Replacements in a minibinder against a Nitrospira DUF2489 domain-containing protein

The target was a DUF2489 domain-containing protein from Nitrospira.

Target sequence: MSLPDIIKARKLAELRTVATAMIEDRMHLVEGTRKINRLRFEIDEPGHEVFNAIIAFEDDTEAFPIGKLRAEYEPNHLKRLDDKMNKLIDDCKPDILAACQEILRTFPKGGEV

Starting binder sequence: RRLNDAYANLFRYFVRRLRRILKDNGGDAEEALEKLKRRVRKILPNDPEAAEEMERELDRIFEEARRRRRA

Predicted starting complex, target first:
């Protein structure tokens, strides 16, 4: 197994971990979407159709602050952004979780014996 | 007309987005529809037939919602 193959296998494992965490409500949906949007490039499958809903949701949510960037926002403005973000999450969650299920079906845990 | 599961997820995503826009947006719904249709093509640049199919369904849903509001 070449070094590129080992790296790709690790990124596929990370992809499955993120998708599973989103399904199990252990990872914020916007956080997980951004991770999957990065990972699709790292596994060399950026155009795979299974990612299309993830790409759409990332595009709709790219302006919302998550993580430490949130500390740079005025509190009332941040609350208004959070209200918009949470409404969008509630509307789209079934479709994003369905996409996560399809990701797990498309990239199953490897066939190593 | 059934798309595969991955295209179906994208289609349902855009349908939900359209329906939210129609519910919340009283005056700018047509502009929002056109913006969604451009996003469909941006995401599916290599499958124009699927993109056109999705756009037609968004148009149908939009026209049905307009008819309902007038009734």
């Amino acid at each position: 197994m070449s070094l590129p193959d080992i790296i790709k296998a690790r990124k596929l494992a990370e992809l499955r971990t993120v998708a599973t965490a989103m399904i199990e409500d252990r990872m914020h949906l916007v956080e997980g979407t951004r991770k999957i949007n990065r990972l699709r490039f790292e596994i060399d499958e950026p155009g795979h159709e299974v990612f299309n809903a993830i790409i759409a949701f990332e595009d709709d949510t790219e302006a919302f602050p998550i993580g430490k960037l949130r500390a740079e926002y005025e509190p009332n403005h941040l609350k208004r952004l959070d209200d918009k973000m949470n409404k969008l999450i509630d509307d789209c969650k079934p479709d994003i979780l369905a996409a996560c299920q399809e990701i797990l079906r498309t990239f199953p845990k490897g066939g190593e014996v | 007309r059934r798309l595969n599961d991955a295209y179906a997820n994208l289609f349902r995503y855009f349908v939900r987005r359209l329906r939210r826009i129609l519910k919340d947006n009283g005056g700018d719904a047509e502009e929002a529809l056109e913006k969604l249709k451009r996003r469909v093509r941006k995401i599916l640049p290599n499958d124009p037939e699927a993109a056109e199919e999705m756009e037609r369904e968004l148009d149908r849903i939009f026209e049905e919602a307009r008819r309902r509001r007038r009734a």

All structures and outcomes described here were computed, and none was measured experimentally.

The first mutant, Tyr13His, replaced a tyrosine on the binder's first helix that lay against target Ala56, Phe57, Cys92, Asp95 and Ile96 and hydrogen-bonded to Asp60. Predicted recognition of the target was far poorer than in the parent sequence. No reliable pose emerged, but histidine was probably too small and polar to substitute for tyrosine.

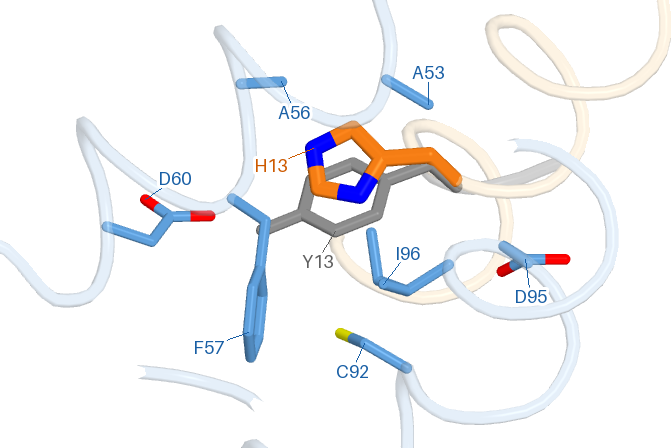
Tyr13His laid onto the parent pose near target Phe57, Asp60 and Ile96, with the old side chain gray, the new orange and target residues blue. Dashes in these pictures mark polar contacts in a single prediction; the text follows the consensus of the predictions, so the two can differ.

Asn4Tyr/Ile43His changed a loop residue hydrogen-bonded to target Glu49 and a second-helix residue resting on target Asn52 and Ala56. Here the pair lowered predicted binding. The mutant could not be placed confidently, and loss of either contact may have contributed.

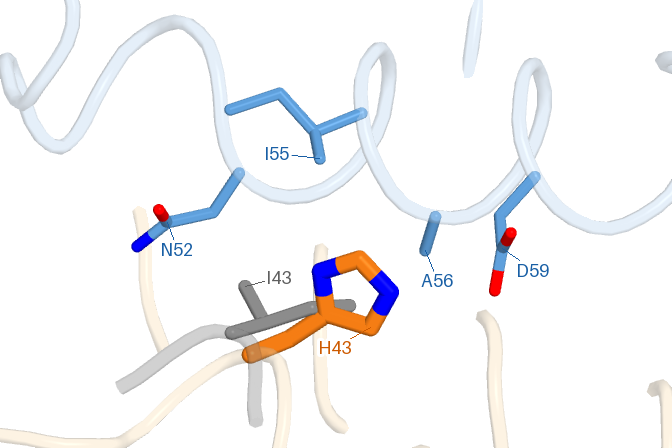
Ile43His beside target Asn52, Ile55 and Ala56.

Arg20Tyr/Leu44Arg replaced a first-helix arginine, salt-bridged to target Asp91 but pressed against the like-charged Lys87, and a second-helix leucine that grazed target Asn52. Introduced into the binder, the pair compromised predicted affinity. The pose was uncertain, leaving the cause unresolved.

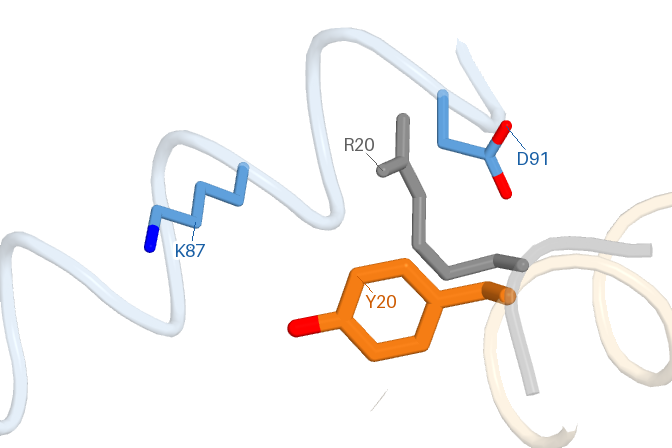
Arg20Tyr beside target Lys87 and Asp91.

Arg16Gln/Lys42Leu removed a first-helix arginine that touched target Pro94 and salt-bridged Asp95, and a second-helix lysine that brushed target Asp59. The computed verdict was reduced binding. No dependable pose resulted, although losing positive charges beside acidic residues was a plausible cost.

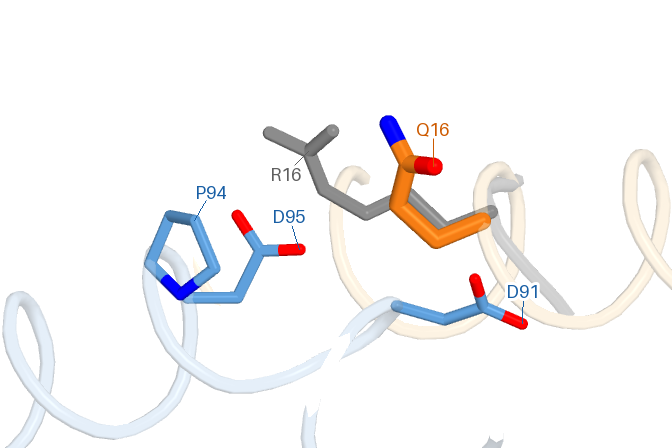
Arg16Gln beside target Asp91, Pro94 and Asp95.

Tyr13Arg/Arg20Thr exchanged the ring lying on target Phe57 and the arginine paired with target Asp91. The mutant was predicted to be a much looser partner. Its placement was unreliable, but a charged side chain at position 13 probably suited the largely nonpolar patch poorly.

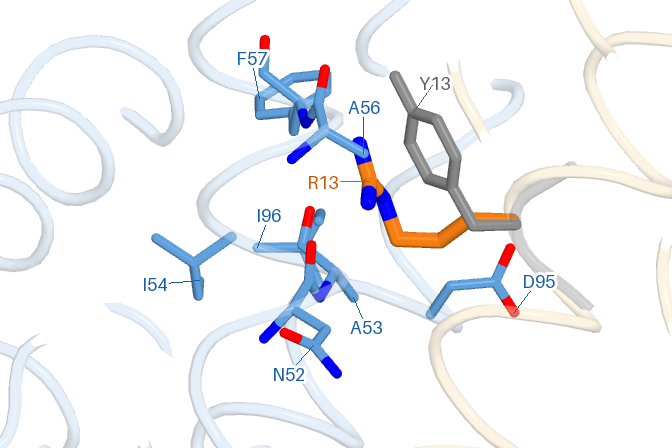
Tyr13Arg laid onto the parent pose near target Ala56, Phe57 and Asp95.

Tyr7Asn/Arg20Ser replaced a first-helix tyrosine resting on target Glu49 and the same arginine beside target Lys87 and Asp91. The pair produced tighter predicted binding and was carried forward. Asn7 lightly touched target Glu49 and Asn52, and Ser20 just reached target Asp91. Binder Phe14, Arg17 and Ile43 gained packing against target Ala56, Asp60 and Ile55, respectively, while Arg16 lost it against target Pro94. Relief of repulsion from Lys87 may have helped, although neither replacement was tested alone.

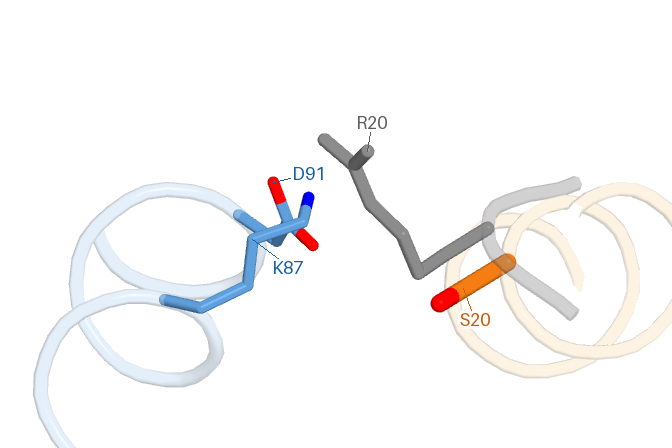
Arg20Ser beside target Lys87 and Asp91.

Arg39Tyr replaced a second-helix arginine that salt-bridged target Asp59 and Asp60 and hydrogen-bonded to the Ala56 backbone. Modelled recognition was far poorer than in the parent sequence. No trustworthy pose was obtained, but the two carboxylates likely needed a positive partner.

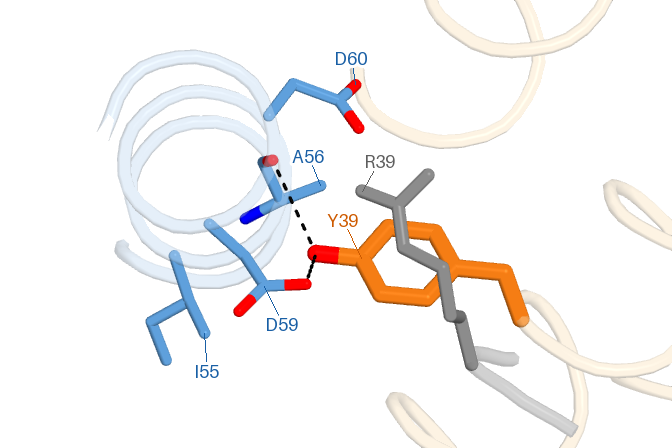
Arg39Tyr beside target Ala56, Asp59 and Asp60.

Asp5Pro/Arg39Lys changed that bridging arginine along with a first-helix aspartate close to target Glu102. Here the replacements raised predicted binding, and the mutant became the parent sequence. Pro5 rested against Glu102, while Lys39 kept both salt bridges without the backbone bond. Binder Ser20 gained hydrogen bonds to target Lys87 and Asp91, Lys42 bridged to target Asp59, and Phe14 left target Ala56. Proline, often tolerated at the start of a helix, may have helped by removing charge repulsion, but its effect was not isolated.

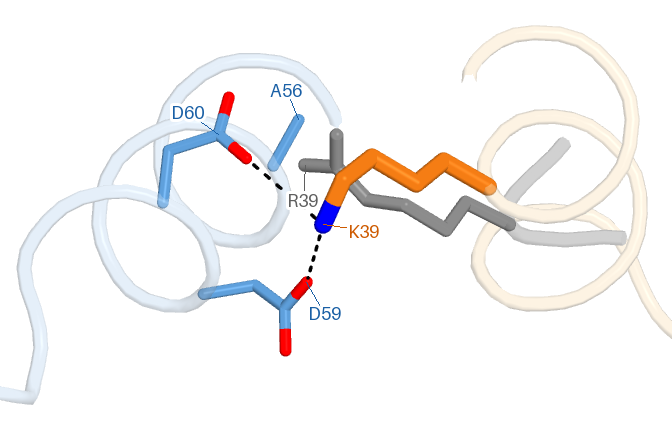
Arg39Lys beside target Ala56, Asp59 and Asp60.

Arg12Tyr/Leu44Phe altered a first-helix arginine that skimmed target Asp95 and Ala98, and the leucine near target Asn52. Together they compromised computed affinity. The rings made only marginal contact with Asp95 and Asn52, respectively, and binder Ile43 lost its packing against target Ile55. Extra bulk at these edges apparently offered little.

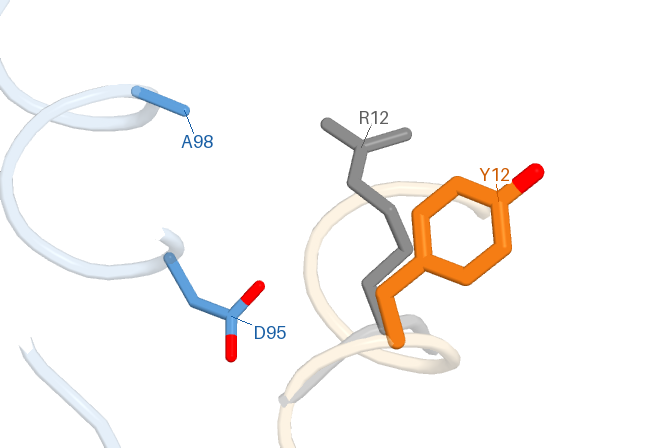
Arg12Tyr beside target Asp95 and Ala98.

Arg16Tyr/Lys42Arg changed the residues salt-bridged to target Asp95 and Asp59, respectively. The predicted verdict was greatly reduced binding. Arg42 preserved its bridge, whereas Tyr16 merely lay against Asp95. Binder Tyr13 also lost packing against target Asp95, as did Ile43 against target Ile55. The missing charge at position 16 was the likelier cause.

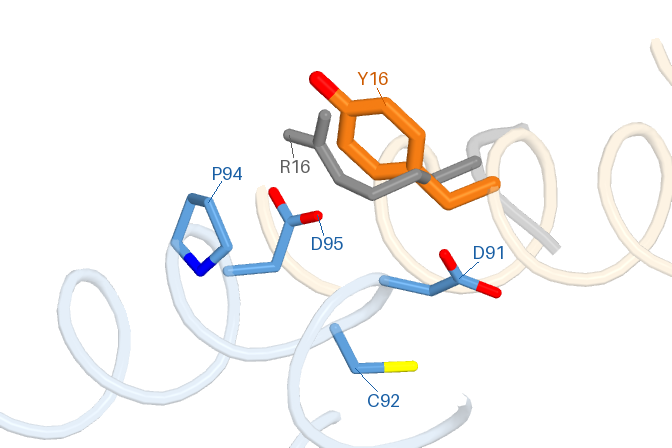
Arg16Tyr beside target Asp91, Pro94 and Asp95.

Asn9Leu/Leu10Trp replaced first-helix neighbours resting on target Ala98 and Asn52, respectively. The resulting binder was modelled as a far looser partner. Both contacts nevertheless persisted, and Leu9 added target Glu102, Trp10 added target Ala53, and Phe14 regained target Ala56. These gains did not explain the outcome.

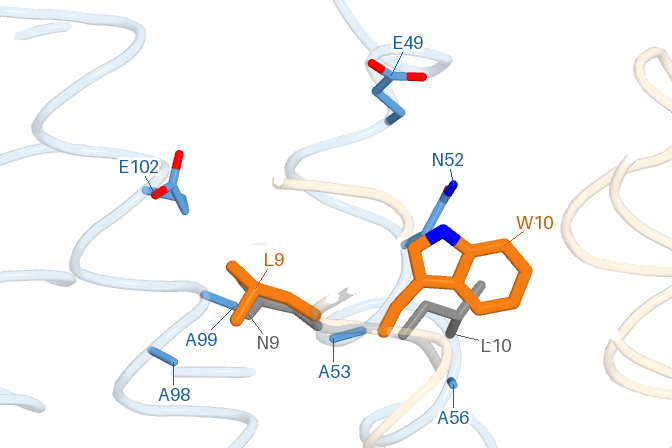
Asn9Leu/Leu10Trp beside target Asn52, Ala53, Ala98 and Glu102.

Lys42Leu/Leu44Asp removed the lysine bridging target Asp59 and the leucine grazing target Asn52. The pair produced weaker predicted binding. Neither new residue held a lasting contact, although binder Phe14 again met target Ala56. Losing a salt bridge while adding negative charge near an acidic surface was probably unfavorable.

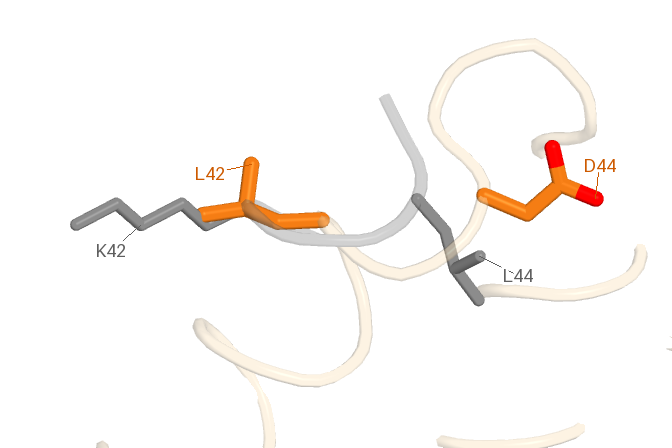
Lys42Leu/Leu44Asp, with the parent binder laid onto the mutant pose.

Ala6Gly removed a first-helix methyl group that sat against target Glu49. Predicted recognition improved over the parent sequence, and the replacement was retained. Gly6 only brushed target Glu49, Val50 and Asn52, but binder Asn7 gained a hydrogen bond to Asn52. The smaller residue may have let its neighbour settle into bonding position.

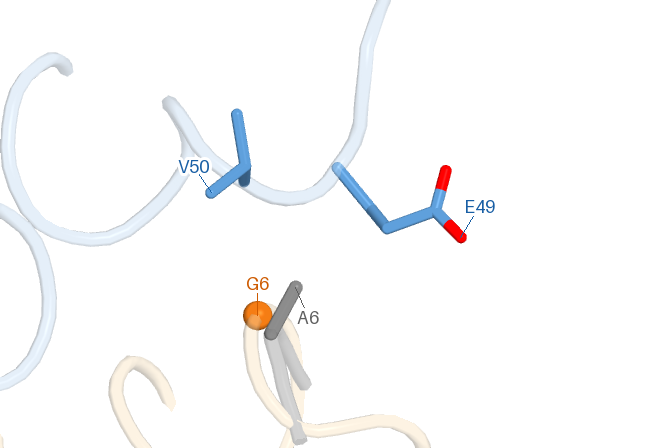
Ala6Gly beside target Glu49 and Val50.

Tyr13Ser/Ser20Arg replaced the tyrosine spanning target Phe57, Cys92 and Asp60, and the serine hydrogen-bonded to target Lys87 and Asp91. Here predicted binding fell sharply. Ser13 contacted only target Asp95, through packing and a backbone hydrogen bond, while Arg20 restored the Asp91 salt bridge. Binder Asn4 lost its hydrogen bond to target Glu49. New packing by binder Leu10, Phe14 and Lys39 apparently could not offset the missing ring.

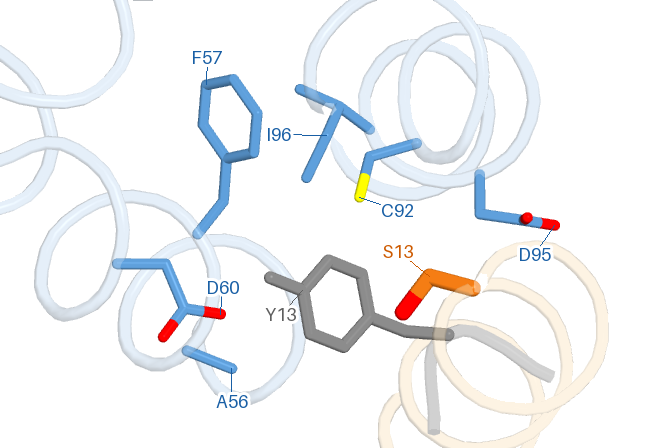
Tyr13Ser beside target Phe57, Asp60, Cys92 and Asp95.

Arg12Lys/Tyr13His changed the arginine skimming target Asp95 and the same broadly packed tyrosine. Introduced together, they severely compromised modelled affinity. Lys12 remained peripheral. His13 kept target Phe57, Cys92 and Asp95, adding a backbone hydrogen bond with the last, but lost Ala56 and the bond to Asp60. Binder Arg16 traded its bond to the target Asp91 backbone for packing against Asp95, and Asn4 lost its bond to target Glu49. Given its earlier result alone, Tyr13His was probably responsible.

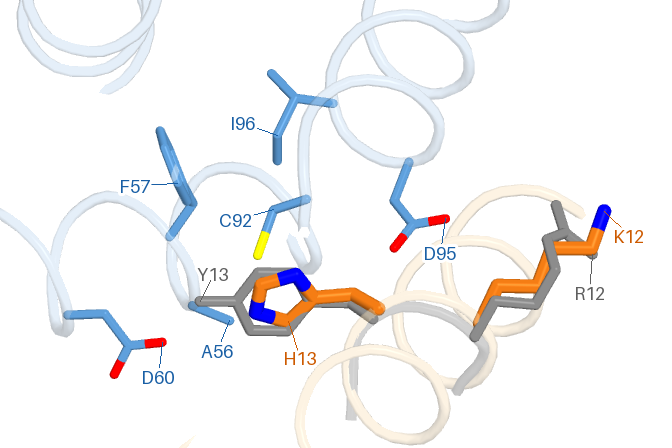
Arg12Lys/Tyr13His with target Ala56, Phe57, Asp60 and Asp95.

Asp28Glu/Pro45Ser altered two loop residues with no persistent target contact. The computed verdict was improved binding, and both were kept. Neither new residue engaged the target steadily, and binder Lys42 lost its bridge to target Asp59, so the contacts did not account for the gain.

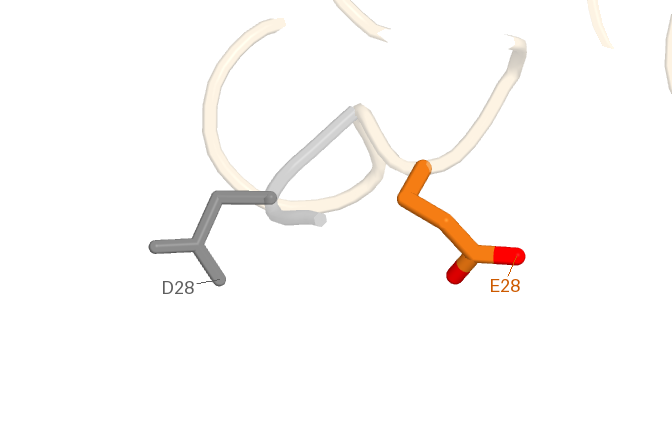
Asp28Glu, with the parent binder laid onto the mutant pose.

This last mutant was the best design overall, carrying Asp5Pro/Ala6Gly/Tyr7Asn/Arg20Ser/Asp28Glu/Arg39Lys/Pro45Ser. Its interface was modelled with confidence, and its predicted binding was far better than that of the starting binder.

Final binder sequence: RRLNPGNANLFRYFVRRLRSILKDNGGEAEEALEKLKRKVRKILSNDPEAAEEMERELDRIFEEARRRRRA

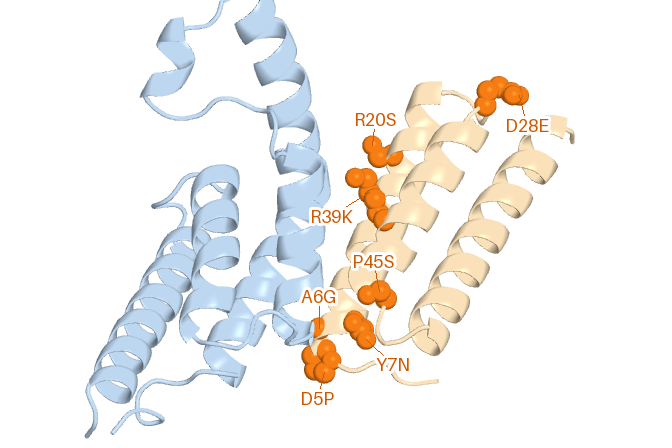
The final complex, with the target pale blue, the binder pale orange and side chains differing from the start as orange spheres.

Overall, the predictions favored tyrosine at binder position 13, covering target Ala56, Phe57, Cys92 and Ile96 while hydrogen-bonding to Asp60. Around it they favored positive side chains, with Arg16 facing target Asp95 and Lys39 facing target Asp59 and Asp60. Binder Arg17 and Asp24 bridged target Asp60 and Lys87, respectively, but were never varied. Aliphatic Leu10 and Ile43 supplied packing around target Asn52. At the edges, the preferred designs had compact, uncharged residues: Pro5, Gly6, and the hydrogen-bonding Asn7 and Ser20, of which only Gly6 was tested alone. The predictions argued against replacing Tyr13 or removing the charge at position 39. With less certainty, because the replacements were paired, they also disfavored a neutral residue at 16, aromatic bulk at 10, 12 or 44, and like charges opposite target Lys87 and Glu102.